The target is the iron-sulfur cluster assembly protein CyaY from Paraferrimonas.

Target sequence: MTDSEFHQVADDFMNRVEHAIDSNELDIDVDRSGNVMTLEFDDGGQLVLNKQEPLHELWLASKLGASHYQYRGDNKDWFDERNQITLDVVLIDMVDKLSGEALDLS

Starting binder sequence: SSEEDEAVEKLIKKKKEMIKVLRSMADQVKASKKKKSKKEKLLVEFALWWAKFLMDEIEDLREKHPKFSDEIDELIRELEDILEELEELKEELN

Predicted complex (target, then binder):
């Protein structure tokens, strides 16, 4: 995977998250600056998704925990090899636990 | 086996690269002492969450592969220094 390909698939995922928040009218403030996407919730809690170019990874963190994901081209998803789980599932779970909002990434 | 050892060395190399990313983030916050902005507070918090989880991953790696303990202990020491710096920055900003 090239750096350009990494940014394309990472930006596509971040665009999909932002679109889902907007189209479902979720009460979540989204900020994107360079490699960082921040979700801020009503109580001031935050979830951060960050592009890590040297590793071709997406890094996810909040007060609930942190995890990192590599892109699987065949599945077209972001996968955590250590925990054997997709970024979609973990992100949906974290947003639910941090805000009670139902994020639909389908 | 030598294939197993190569896989572990690749994991260790990856953890080293992750530590370099965290060091860069800590250095970025230290260099930007002009203001206690919301962005600087968030960067410190994010780096702290990550450093704690990376420590857990490295300790698991050490437990599973005691043959590599000397090499992994160097990573743990560097990450402990980063954690201490980040905790001090967090206290300073709050």
């Amino acid at each position: 995977m090239t750096d350009s390909e990494f940014h394309q698939v990472a930006d596509d995922f971040m665009n999909r998250v932002e679109h889902a928040i907007d189209s479902n009218e979720l009460d979540i403030d989204v900020d994107r600056s360079g490699n960082v996407m921040t979700l801020e919730f009503d109580d001031g809690g935050q979830l951060v998704l960050n592009k890590q170019e040297p590793l071709h990874e997406l890094w996810l963190a909040s007060k609930l925990g942190a995890s990192h994901y590599q892109y699987r081209g065949d599945n077209k998803d972001w996968f955590d090899e250590r925990n054997q789980i997709t970024l979609d599932v973990v992100l949906i779970d974290m947003v639910d636990k941090l805000s009670g909002e139902a994020l639909d990434l389908s | 086996s030598s294939e197993e050892d190569e896989a572990v060395e690749k994991l260790i190399k990856k953890k080293k690269e992750m530590i370099k990313v965290l060091r860069s983030m800590a250095d970025q916050v230290k260099a930007s002492k002009k203001k206690k902005s919301k962005k600087e507070k968030l960067l410190v918090e994010f780096a702290l969450w990550w450093a704690k989880f990376l420590m857990d991953e490295i300790e698991d790696l050490r437990e599973k592969h005691p043959k590599f303990s000397d090499e992994i202990d160097e990573l743990i020491r560097e990450l402990e220094d980063i954690l201490e710096e980040l905790e001090e920055l967090k206290e300073e900003l709050n």

All structures and outcomes here are computed predictions, untested by experiment.

The first mutant, Leu79Asn, changes a residue in the binder's third helix that has no steady contact with the target. It is predicted to bind neither more strongly nor more weakly than the starting design, and is set aside. The asparagine makes no lasting contact either, which probably explains the tolerance.

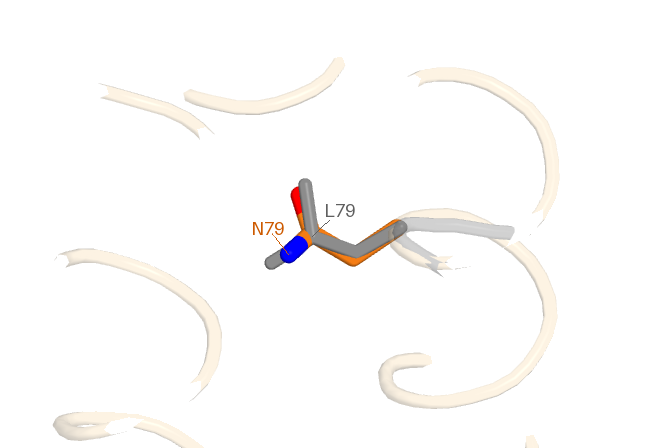
Leu79Asn, with the old side chain gray and the new one orange; target residues, blue in close-ups, are too distant to appear. Dashes in these pictures mark polar contacts in a single prediction; the text counts only contacts that most of the models share.

Met25Gln replaces a first-helix residue that also lacks a steady partner. Versus the starting design, it is modelled to bind about equally well and is not kept. The glutamine only grazes target Asn50 and Gln52, while binder Glu57 loses its hydrogen bond to target His68.

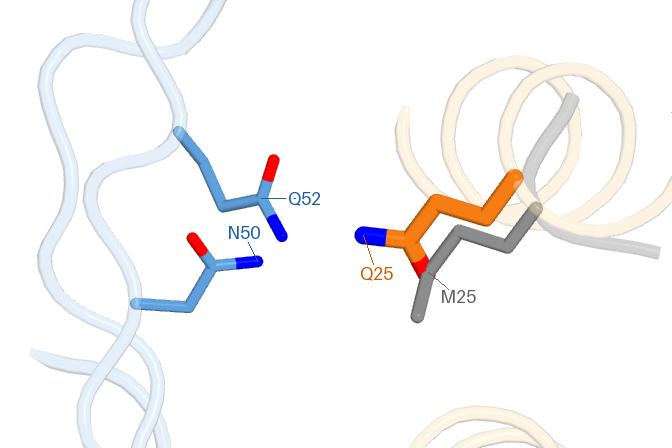
Met25Gln with target Asn50 and Gln52.

Leu22Ile, Glu40Ala and Phe46Val come together. In the first helix, Leu22 rests on target Trp59; in the second, Glu40 has no steady partner and Phe46 covers target Val48, Asn50 and Ala61. Once these substitutions are introduced, predicted binding tightens, and all three carry forward. Ile22 just brushes Trp59, Ala40 stays off the interface, and Val46 keeps only Val48, while binder Trp50 gains target Ala61. A smaller residue at 46 may let the helix settle against the target's strands, though no substitution is tested alone.

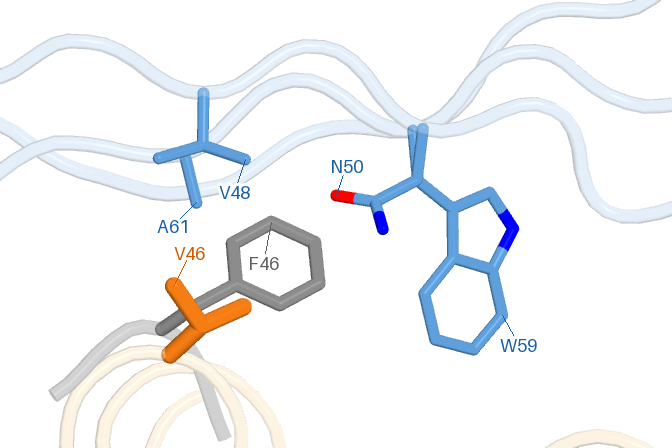
Phe46Val with target Val48, Asn50, Trp59 and Ala61.

The next mutant combines Glu17Ile, Met18Gln and Leu42Met. Glu17 lies against target Leu55, Met18 against Trp59 and His68, and Leu42 against Gln46 and Val48. Built from the best design so far, it is predicted to be much the weaker binder and is dropped. Ile17 retains Leu55, but Gln18 loses His68 and Met42 trades Val48 for Thr38. A polar amide may be a poor substitute for methionine against two aromatic rings.

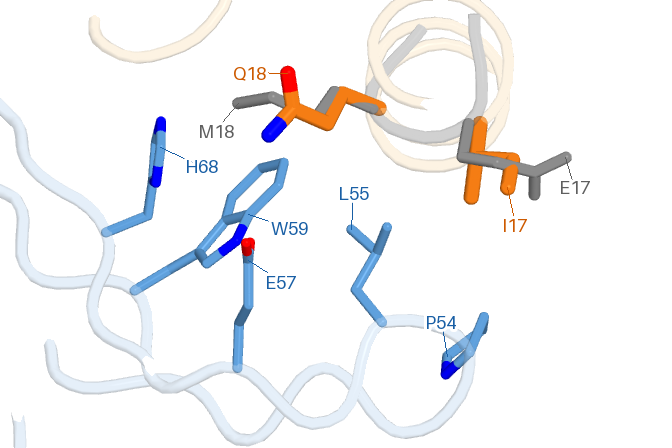
Met18Gln and Glu17Ile with target Leu55, Trp59 and His68.

Leu42Ile, Phe53Trp and Asp60Asn alter the second helix, where Leu42 meets target Gln46 and Val48, Phe53 covers Gly65 and Ala66, and Asp60 forms a salt bridge with Arg82. Versus the best design so far, computed binding is about the same, and the mutant is not adopted. Ile42 loses Val48 and Asn60 loses the bridge, while Trp53 lies on Ala66 and His68 and binder Val21 gains target Gln52 and Leu55. Gains and losses may cancel.

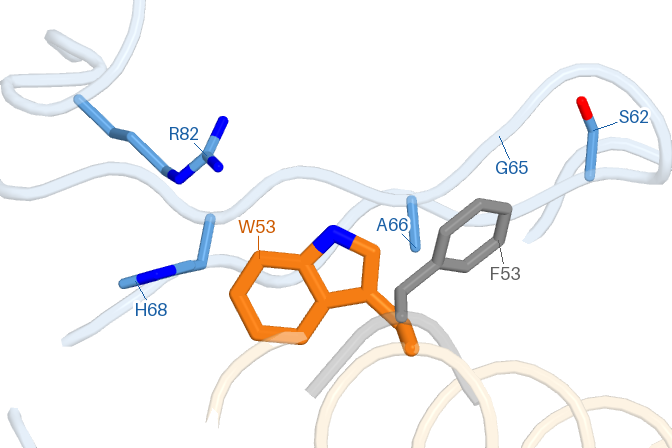
Phe53Trp with target Gly65, Ala66 and His68.

Lys38Arg, Phe53Leu and Glu57Leu follow. Lys38 pairs with target Glu40, Phe53 covers Gly65 and Ala66, and binder Glu57 hydrogen-bonds to His68 and bridges to Arg82. With these in place, the binder is expected to be far weaker, and they are discarded. Arg38 preserves its salt bridge and Leu53 meets Ala66 and Ser67, but Leu57 can only pack against its partners. Binder Trp50 also leaves target Ala66, Ser67 and His68. The lost polar bonds and this shift could both contribute.

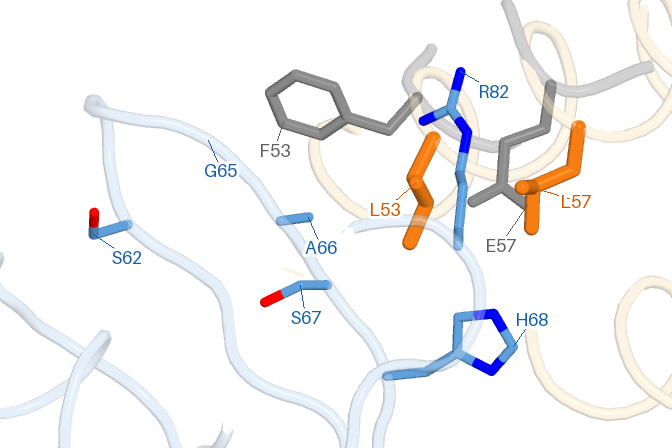
Phe53Leu and Glu57Leu with target Ala66, Ser67, His68 and Arg82.

Another mutant joins Glu17Ile, Lys35Ala and Trp50Asn. Glu17 touches target Leu55, Lys35 has no steady partner, and Trp50 spreads over Trp59, Ala61, Ala66, Ser67 and His68. This is predicted to be a stronger binder and becomes the best design so far. Ile17 offers Leu55 a nonpolar surface, binder Asn50 touches Trp59 and hydrogen-bonds to His68, and Ala35 stays clear. Binder Lys14 and Ile22 now pack against Leu55 and Trp59, respectively, so shedding the bulky indole may help seat the first helix. Glu17Ile also appeared in a much weaker mutant, which suggests its companions matter.

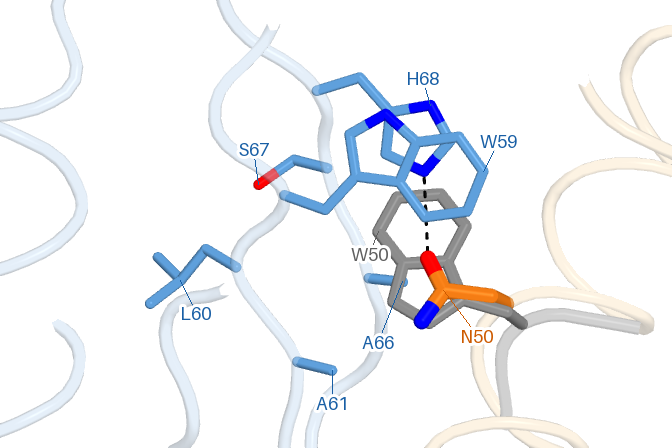
Trp50Asn with target Trp59, Ala61, Ala66, Ser67 and His68.

Lys14Ser removes a first-helix side chain that lies along target Leu55 and forms a salt bridge with target Glu57. Versus the best design so far, it is predicted to bind far worse and is rejected. Serine scarcely reaches Leu55 and makes no bridge. This lone substitution suggests that lysine's length and positive charge anchor the helix.

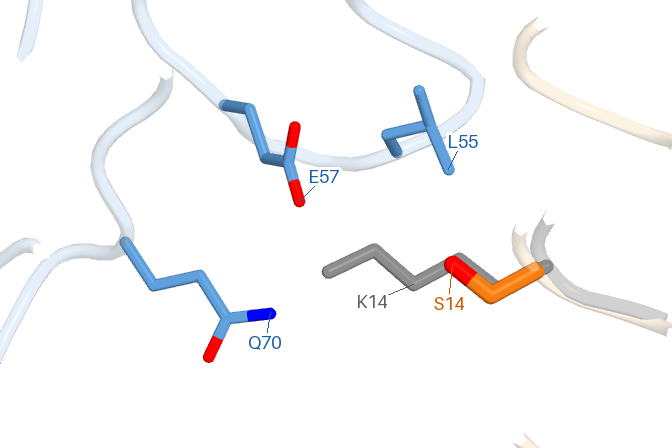
Lys14Ser with target Leu55, Glu57 and Gln70.

Ile17Lys, Asn50Met and Ile72Val are tried next. Ile17 contacts target Leu55, binder Asn50 contacts Trp59 and His68, and third-helix Ile72 has no steady partner. Once they are introduced, modelled binding weakens sharply, so none is retained. Lys17 keeps Leu55 and hydrogen-bonds to the backbone of target Pro54, while Met50 covers Trp59, Ala61 and Ala66 but cannot keep the bond to His68. Binder Lys14, Met25 and Leu42 each lose a packing contact, hinting that the larger residue at 50 unsettles the fit.

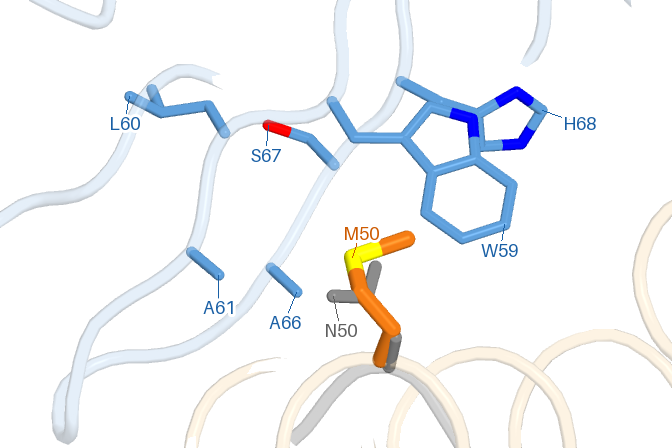
Asn50Met with target Trp59, Ala61, Ala66 and His68.

Lys14Gln, Leu42Gln and Val46Met change the residue beside target Leu55 and Glu57, along with both residues resting on Val48. The resulting mutant is predicted to be a much weaker binder and is abandoned. No reliable bound arrangement emerges, so new contacts cannot be assigned. Losing the charge at 14 is a plausible cause, in keeping with the serine result.

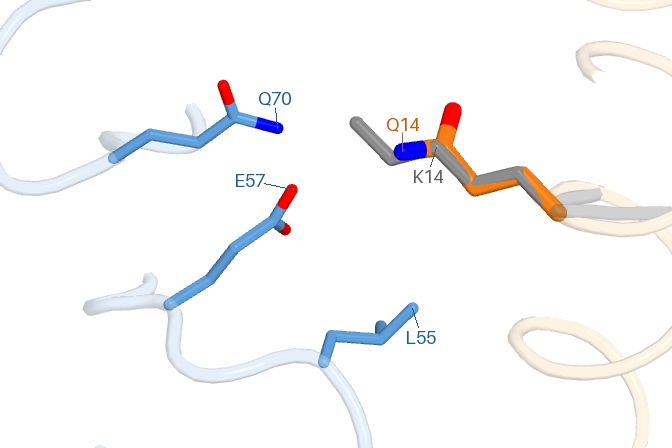
Lys14Gln, overlaid on the earlier design's pose, with target Leu55, Glu57 and Gln70.

Met25Phe, Lys38Leu and Asp56His come as a set. Met25 now rests on target Trp59, Lys38 pairs with target Glu40, and Asp56 skims Arg82. Versus the best design so far, the mutant is computed to bind worse and is passed over. Phe25 maintains the Trp59 contact, but Leu38 and His56 find no steady partner. The missing salt bridge at 38 is a likely contributor.

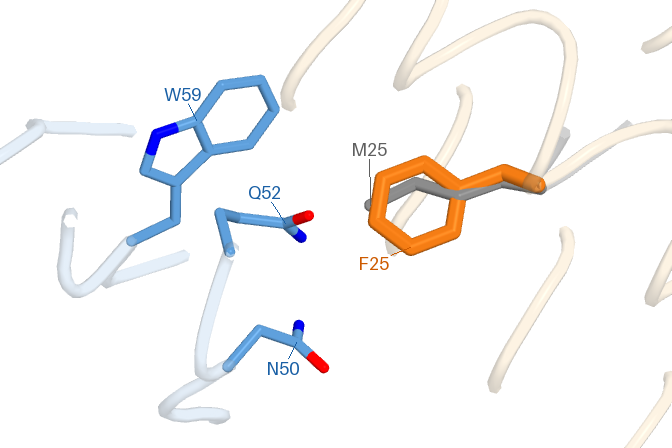
Met25Phe with target Asn50, Gln52 and Trp59.

Phe53Gly removes a ring that now lies on target Ala66, Ser67 and His68. Once it is introduced, the binder is predicted to be tighter, and this becomes the best design so far. Glycine makes no steady contact, but binder Met18 and Glu57 regain their contacts with His68. Binder Asn50 loses its hydrogen bond to that histidine, and binder Glu57 its bridge to Arg82. The vacancy may allow a better arrangement around His68, although the earlier tolerance of tryptophan argues against simple crowding.

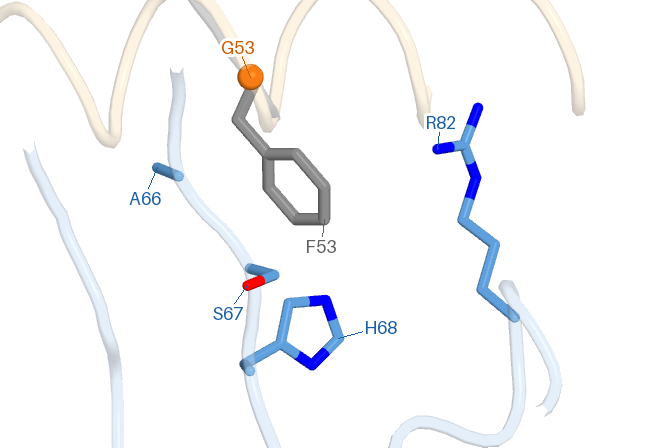
Phe53Gly with target Ala66, Ser67, His68 and Arg82.

Lys14Glu, Leu42Phe and Val46Phe affect the bridge to target Glu57, the packing of Leu42 on Thr38, Gln46 and Val48, and that of Val46 on Val48. This mutant is expected to be far weaker than the best design so far and goes no further. Glu14 hardly touches Leu55 and probably repels target Glu57. Both rings reach Val48, but binder Lys38 loses its salt bridge, perhaps because their bulk displaces the helix.

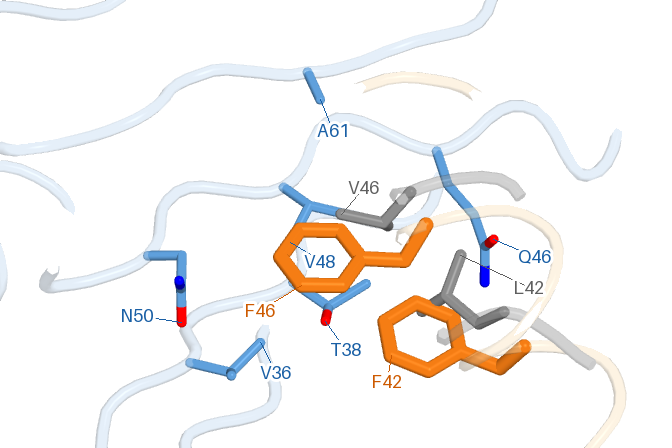
Leu42Phe and Val46Phe with target Thr38, Gln46, Val48 and Asn50.

Ile22Lys, Val46Thr and Asn50His replace two binder residues touching target Trp59 and, at 46, one touching Val48. Versus the best design so far, predicted binding is much worse, and the mutant is dropped. All three keep their partners, and His50 adds Leu60, Ala61 and Ala66, but binder Met25 leaves Trp59 and Asp60 loses Arg82. Placing a charge and a hydroxyl against nonpolar surfaces may cost more than the added packing repays.

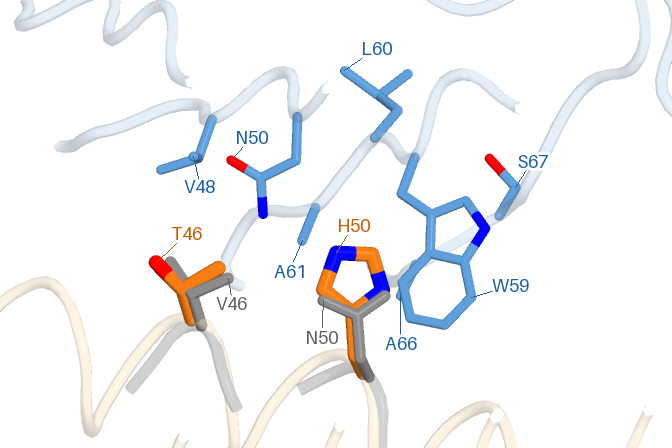
Asn50His and Val46Thr with target Val48, Trp59, Ala61 and Ala66.

Lys14His, Lys38His and Glu57Asn replace the binder's charged partners for target Glu57, Glu40, and the His68 and Arg82 pair, respectively. Once they are introduced, the binder is modelled as far weaker, and they are rejected. Its placement is too uncertain to read contacts from. Shorter, largely neutral side chains presumably cannot sustain these pairings.

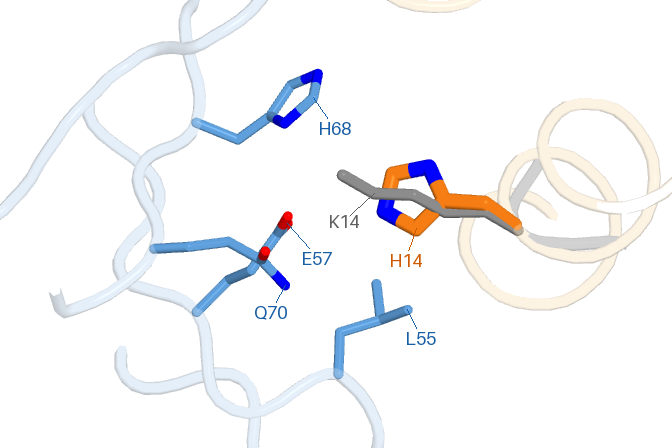
Lys14His, overlaid on the earlier design's pose, with target Leu55, Glu57 and His68.

In the mutant with Lys15Ser, Trp49Glu and Asn50Ile, the replaced binder residues are Lys15, which grazes target His68, Trp49, which covers Ala61, Ser62 and Lys63, and Asn50, which touches Trp59. It is predicted to be much weaker than the best design so far and is not kept. Ser15 loses contact, Ile50 retains Trp59, and Glu49 only skims Ser62, Gly65 and Ala66. Loss of the broad indole surface is the likeliest explanation.

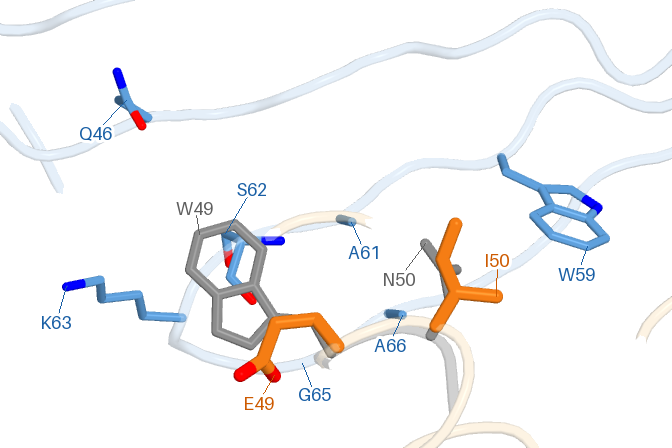
Trp49Glu and Asn50Ile with target Trp59, Ala61, Ser62 and Lys63.

The best design overall carries Glu17Ile, Leu22Ile, Lys35Ala, Glu40Ala, Phe46Val, Trp50Asn and Phe53Gly. It is predicted to bind far better than the starting design, with a confidently modelled interface.

Final binder sequence: SSEEDEAVEKLIKKKKIMIKVIRSMADQVKASKKAKSKKAKLLVEVALWNAKGLMDEIEDLREKHPKFSDEIDELIRELEDILEELEELKEELN

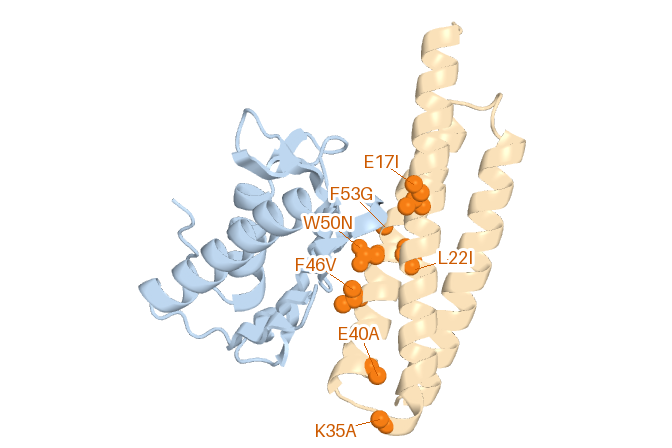
The final complex, with the target pale blue, the binder pale orange and the substituted side chains as orange spheres.

Against this target, the predictions favor a nonpolar center flanked by matched charges. Binder Met18, Val21, Ile22 and Met25 gather around target Trp59, Ile17 meets Leu55, Leu42 and Val46 cover Val48, and Trp49 lies across Ala61 to Lys63. Around them, binder Lys14 pairs with target Glu57, Lys38 with target Glu40, and Asp60 with Arg82, while binder Glu57 hydrogen-bonds to His68. The long, positive side chain at 14 is the best-supported requirement, whereas the bridge from 60 appears dispensable.

The predictions also favor small side chains along the second helix: valine at 46, asparagine at 50 and glycine at 53, though only the last is tested alone. They disfavor removing the charges at 14, 38 or 57, placing polar residues at 18, 22 or 42, giving up the tryptophan at 49, and enlarging Asn50 for extra contact. Apart from position 14, these cautions rest on combined substitutions and are correspondingly less certain.